# Designing a minibinder against a YCII-related protein

The target is a YCII-related domain-containing protein from the Terrabacteria group, and the sequence used may be one domain of it. The binding site spans a helix, the loop after it and the adjoining strand.

Target sequence: MRYLVSVIDDKSNPGSTDRQPAISAFNERLIAEGYWVFAGGLADTDTATVIDNRGEQAVFSDGPFVESKEYLAGVWVWEAPDLDVALKLAAEASKVCDRKIEVRPFQ

Starting binder, a helical design of 74 residues: SGSPAQQALFANGLETLGLYMRVLEKNPDKIDEGVRAWAKPLEVFRGLGLSDEDLAELQREFDARLAELRAANQ

Predicted structure:
């Protein structure tokens, strides 16, 4: 089963210690154990565009779809046998990233 | 491809390739499994809109690095 695993950051934490070596080692472990499908960091929320074309004309708005102090900083896609395995890995990922992690199953 | 979005997506593809090669170098007993698993991130990159030309380039780089790795482990 595949899971969207989102790394959640907080605008009140602007100078976080560089976690990249620990994240790289964690990614290598995920690949070695067969869980890793995809990972990607996201640009700042000020690069986002919202497109709403449900009405008569398309509306393009700058910024994220909702004003929030918390935002997605990056995502993974994992393949794991069940949610219990995914949640155990996510608990480790939360320590590695020093960030909240959201796990959401794909349909 | 030349757009900033395409360049960023290709750069992510190269980073992913590097992660795979580091894992395969450390785990030569998993090379065949890792080669089969490489299809998964390529599927995602295609779904995110990476061009066929850039996908083929990632695959060529993977194959070249894999051949070097297999030769080094003989």
């Amino acid at each position: 089963m595949r899971y969207l695993v989102s790394v959640i950051d907080d605008k009140s934490n602007p100078g976080s210690t560089d976690r990249q070596p620990a994240i790289s080692a964690f990614n290598e472990r995920l690949i070695a154990e067969g869980y890793w499908v995809f990972a990607g960091g996201l640009a700042d929320t000020d690069t986002a565009t919202v497109i709403d074309n449900r009405g008569e004309q398309a509306v393009f708005s700058d910024g994220p779809f909702v004003e929030s102090k918390e935002y997605l900083a990056g995502v993974w896609v994992w393949e794991a046998p069940d949610l219990d395995v995914a949640l155990k890995l996510a608990a480790e990922a939360s320590k590695v990233c020093d960030r909240k992690i959201e796990v959401r199953p794909f349909q | 491809s030349g757009s900033p979005a395409q360049q960023a997506l290709f750069a992510n593809g190269l980073e992913t390739l590097g992660l795979y090669m580091r894992v395969l170098e450390k785990n030569p007993d998993k090379i065949d499994e890792g080669v089969r698993a490489w299809a998964k991130p390529l599927e995602v990159f295609r779904g995110l809109g990476l061009s066929d030309e850039d996908l083929a380039e990632l695959q060529r780089e993977f194959d070249a690095r894999l051949a070097e790795l297999r030769a080094a482990n003989q």

On the target, the helix contributes S24, N27, E28, I31 and A32, the loop W36, and the strand V37 through G40. The binder meets them mainly with helices 1 and 2.

All structures and rankings here come from computer prediction, with no laboratory measurement behind them. Each variant makes one replacement in the parent, the best design so far, and is compared with it.

## Contacts with the target's strand and helix

What happens when F45L shrinks a helix 2 side chain that rests against target F38? The variant ranks better and becomes the parent. L45 still reaches F38, and binder N12 now packs there too. Leucine keeps the position nonpolar, and its smaller size may let the binder settle more closely around the target's ring.

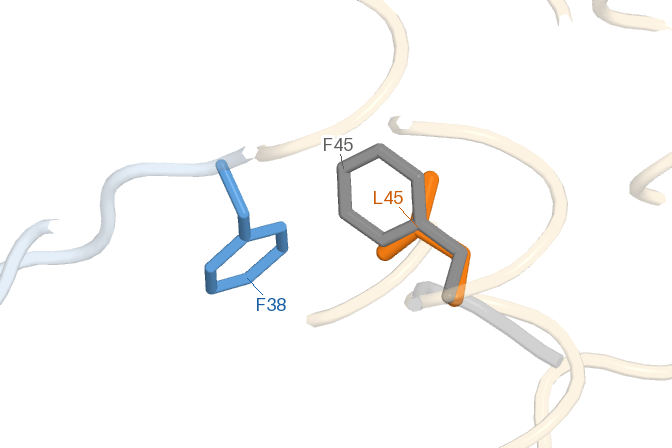
F45L is shown beside target F38, with the old side chain in gray, the new one in orange and target residues in blue. These views use one predicted model apiece and draw its polar contacts as dashes; a bond that most other predictions lack is treated as absent in the text.

How does L19Y fare in helix 1, where the leucine lies against target N27 and I31? Predicted affinity falls, so leucine stays. The tyrosine hydrogen-bonds to target S24 and N27 and packs against these as well as I31 and W36, but binder Y20 and P41 both lose touch with W36. The large ring probably makes its own contacts at its neighbors' expense.

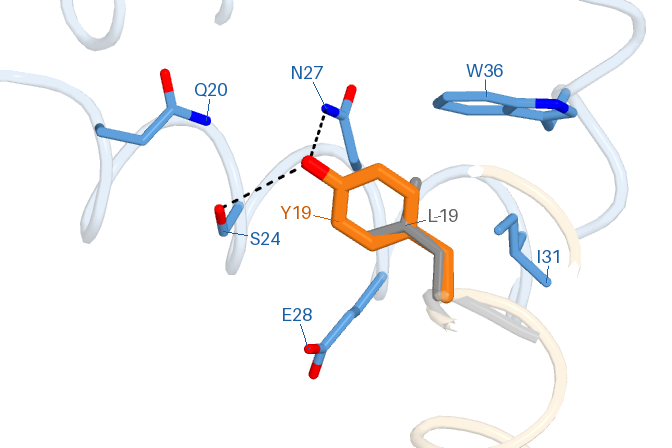
L19Y is shown with target S24, N27, E28, I31 and W36.

What does R22H do, given that this helix 1 arginine hydrogen-bonds to target S24 and both packs and forms a salt bridge with E28? It ranks far worse, and the binder can no longer be placed with confidence. Histidine is shorter and mostly uncharged at neutral pH, so it likely cannot maintain the pairing with E28.

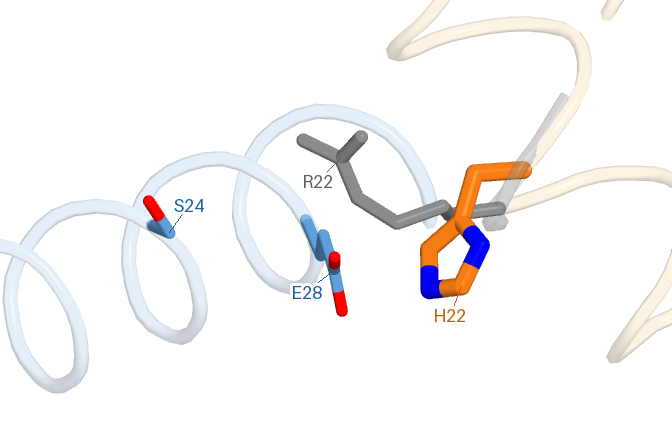
R22H is shown near target S24 and E28.

One helical turn along, what follows when K26I replaces a lysine that is also salt-bridged to target E28? Predicted affinity drops steeply, and no reliable complex emerges. Isoleucine offers no charge to the glutamate, which suggests that R22 alone is not enough at this acidic spot.

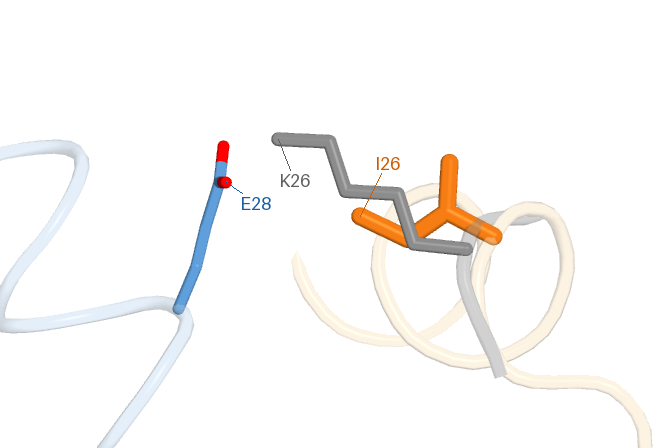
K26I is shown near target E28.

## Around target W36 and E28

In helix 2, P41 sits against target W36, so what comes of P41Q? This variant ranks better and takes over as parent. The glutamine hydrogen-bonds to W36, and binder L19 now packs against that tryptophan as well. In exchange, binder Y20 leaves W36, L45 leaves F38, and K30 loses its hydrogen bond to the backbone of target A32. The new polar contact may explain the gain, as may relieving the helix of a proline.

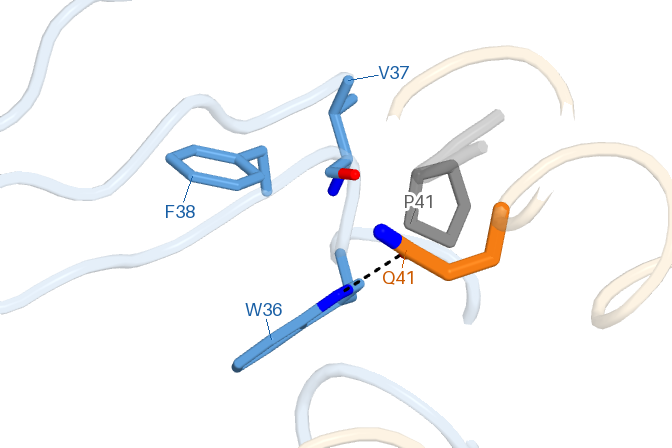
P41Q is shown with target W36, V37 and F38.

With binder L19 now touching target N27, I31 and W36, how does L19M compare? The ranking is about the same, and the parent is kept. Methionine holds these contacts and also reaches E28. A flexible nonpolar chain of similar size seems to fill the space about as well as leucine.

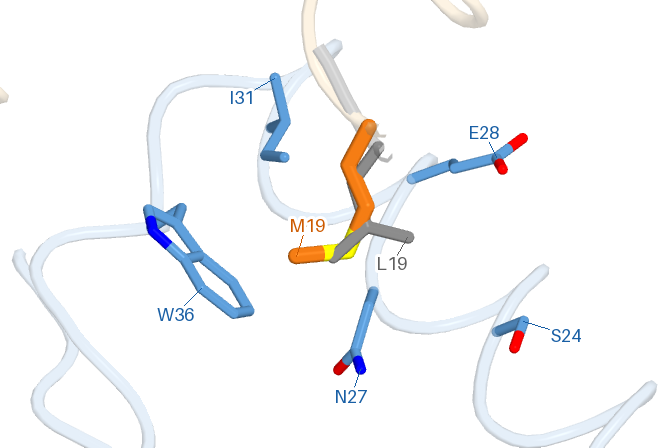
L19M is shown with target S24, N27, E28, I31 and W36.

What is the effect of T16F, which puts a ring in place of a helix 1 threonine packed against target W36? The variant ranks far worse and has no dependable docked structure. Phenylalanine can pair well with tryptophan, but it needs much more room than threonine, and here it probably crowds the interface.

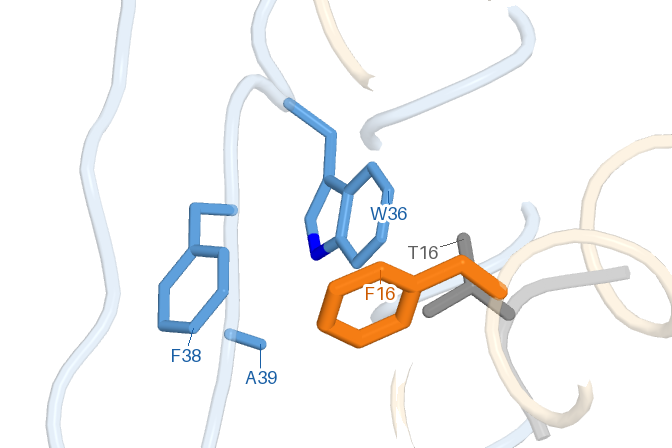
T16F is shown near target W36, F38 and A39.

How does R22Y behave, with tyrosine replacing the arginine that lies along target E28 and pairs with its charge? There is a large fall in predicted affinity, and the binding geometry becomes uncertain. Tyrosine can donate a hydrogen bond but has no positive charge. Together with the histidine result, this points to a need for a long, basic side chain.

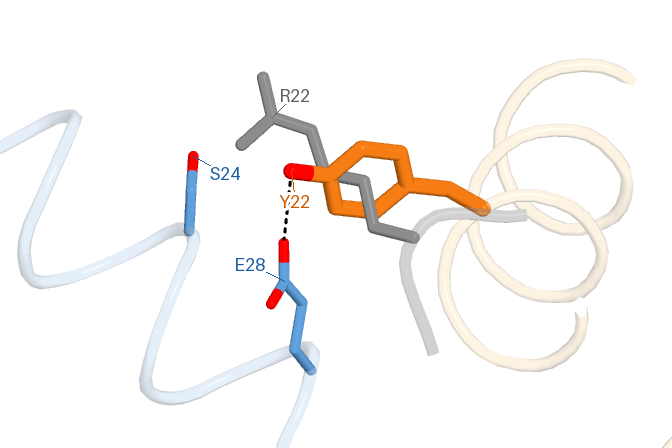
R22Y is shown near target S24 and E28.

What about L19K, which brings a charge to the leucine's place among target N27, I31 and W36? It ranks far worse, with no trustworthy placement on the target. Although E28 is close, the lysine would probably have to bury its charge against I31 and W36. Of the side chains tried here, the nonpolar, nonaromatic ones do best.

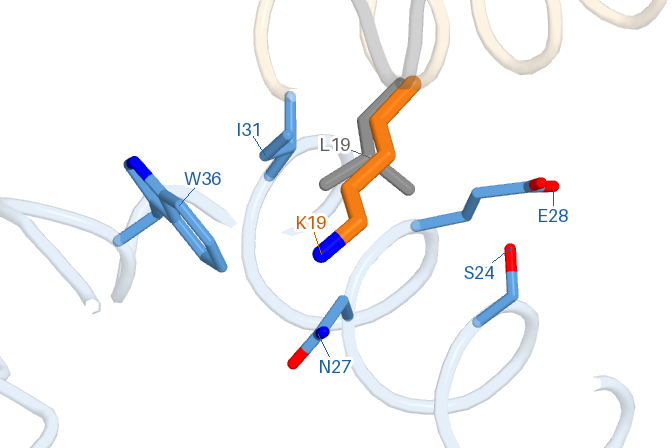
L19K is laid onto the parent's pose, with target S24, N27, E28, I31 and W36.

## The binder's loop and nearby helix 2

The binder has its own N27, in the loop after helix 1 and without lasting target contact, so what does N27E do? Predicted affinity falls, and asparagine is retained. The glutamate makes no lasting contact either, so contacts do not explain the result. It may disturb the loop or weaken the local positive charge facing target E28.

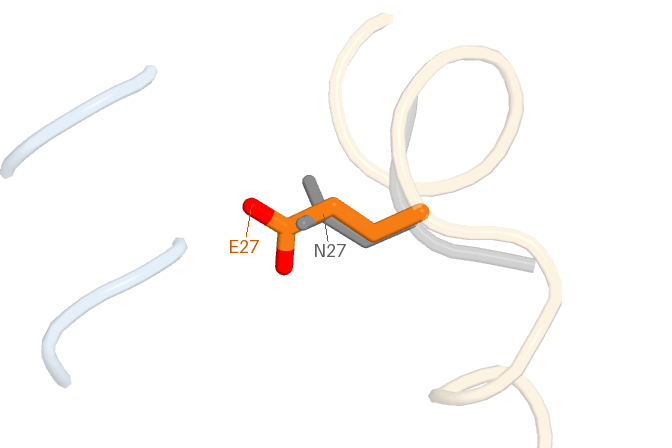
Binder N27E is shown, with no target residue close enough to draw.

Where does G34L lead, when the helix 2 glycine it replaces has no regular contact with the target? Predicted affinity rises, and the variant becomes the parent. Leucine only grazes target I31, while binder K30 regains its hydrogen bond to the backbone of A32. Since leucine favors a helix much more than glycine does, the benefit may come largely from steadying this part of the binder.

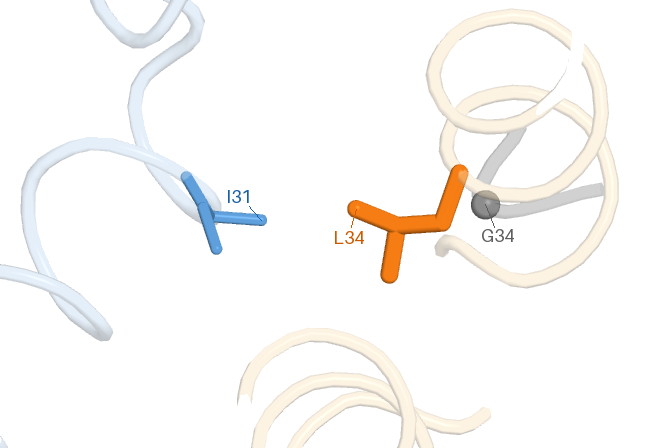
G34L is shown beside target I31.

And L34I, which exchanges that lightly touching leucine for its isomer? The variant ranks far worse, so leucine remains. Isoleucine still brushes target I31, but binder L19 and Q41 lose their contacts with W36, and V44 loses F38. Isoleucine branches next to the backbone, and this shape may shift the packing of the helices enough to disturb contacts well away from the replacement.

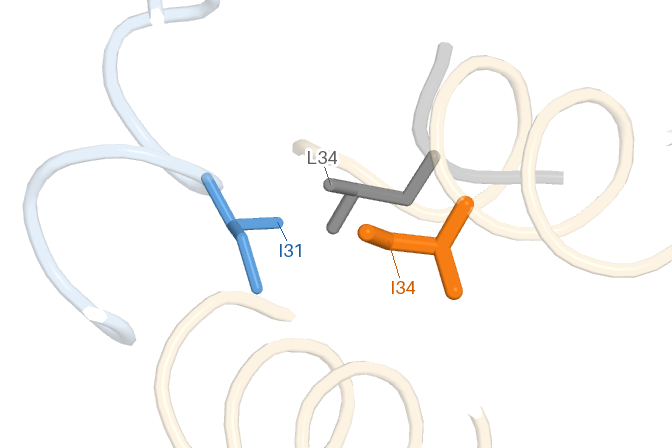
L34I is shown beside target I31.

## Helix 3 and the N-terminal region

What does A71R change in helix 3, where the alanine does not engage the target? Predicted affinity is essentially unchanged, and the parent stands. The arginine finds no steady partner on the target, so its charge is presumably too remote to matter.

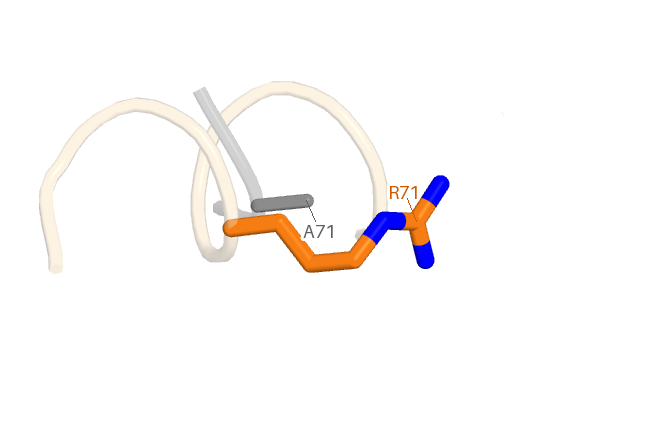
A71R is shown, with no target residue close enough to draw.

How does G13A turn out, at a helix 1 glycine with no persistent target contact? It ranks level with the parent and is not carried forward. Alanine makes no such contact either, though binder Q41 gains a hydrogen bond to the backbone of target V37 and V44 loses touch with F38. These shifts may offset each other.

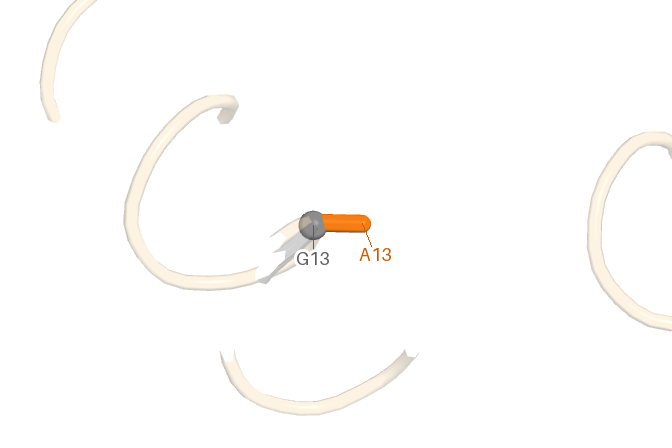
G13A is shown, with no target residue near enough to appear.

What results from G2P in the N-terminal loop, where the glycine has no hold on the target? The ranking hardly moves, and glycine stays. Proline restricts the backbone but adds no target contact, so stiffening this end appears to matter little.

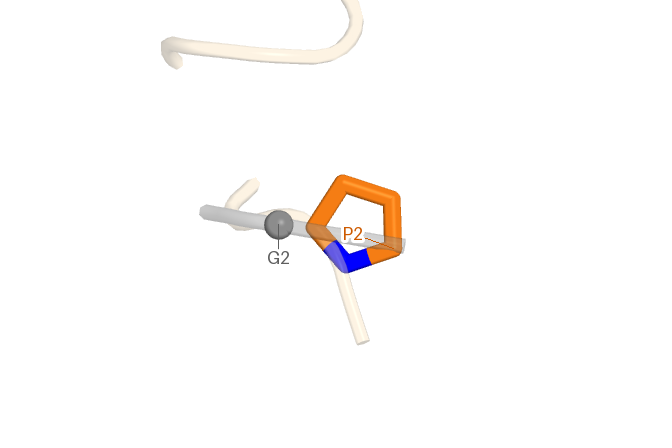
G2P is shown, with no target residue in drawing range.

What happens with D54Y, at a helix 3 aspartate that is clear of the interface? Predicted affinity holds steady, leaving the parent in place. The tyrosine also stays off the target, which is probably why trading a charge for a ring has so little effect.

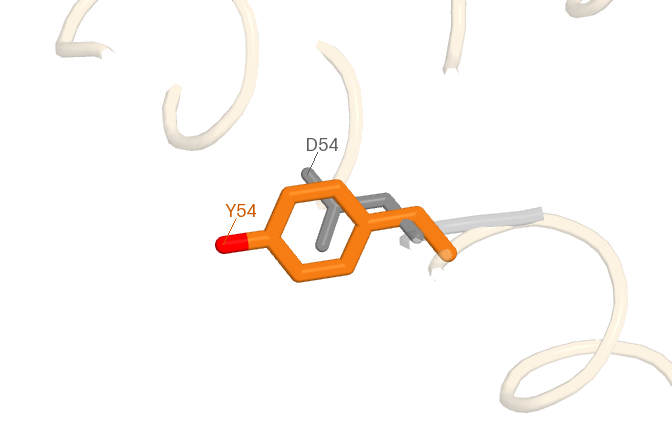
D54Y is shown, with no target residue close enough to draw.

## What the target wants

The best design carries G34L/P41Q/F45L. It ranks far better than the starting binder, and its interface is predicted with confidence.

Final sequence: SGSPAQQALFANGLETLGLYMRVLEKNPDKIDELVRAWAKQLEVLRGLGLSDEDLAELQREFDARLAELRAANQ

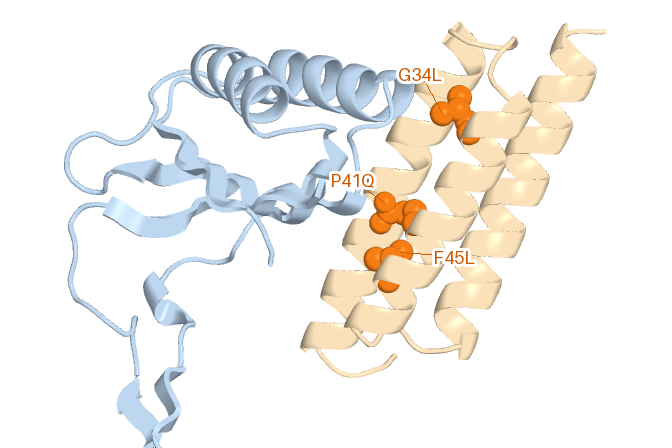
The final complex has the target in pale blue, the binder in pale orange and the side chains that differ from the start as orange spheres.

The predictions favor long, positive side chains at binder positions 22 and 26, both paired with target E28. Beside them, binder L19, Y20 and V23 cover target I31. Position 19 suits leucine or methionine, while at target W36 the preferred partners are a compact T16 and a hydrogen-bonding Q41.

Binder N12, V44 and L48 pack against target F38, and N12 and K30 hydrogen-bond to the backbone of target A39 and A32, respectively. Leucine is favored at binder positions 34 and 45, although neither makes substantial target contact in the final model.

The predictions argue against removing either charge at positions 22 and 26, and against a large ring at 16 or 19, lysine at 19, glutamate at 27 or isoleucine at 34. Extra contacts alone do not promise higher predicted affinity, and the replacements tried in helix 3 and at the N-terminus make little difference.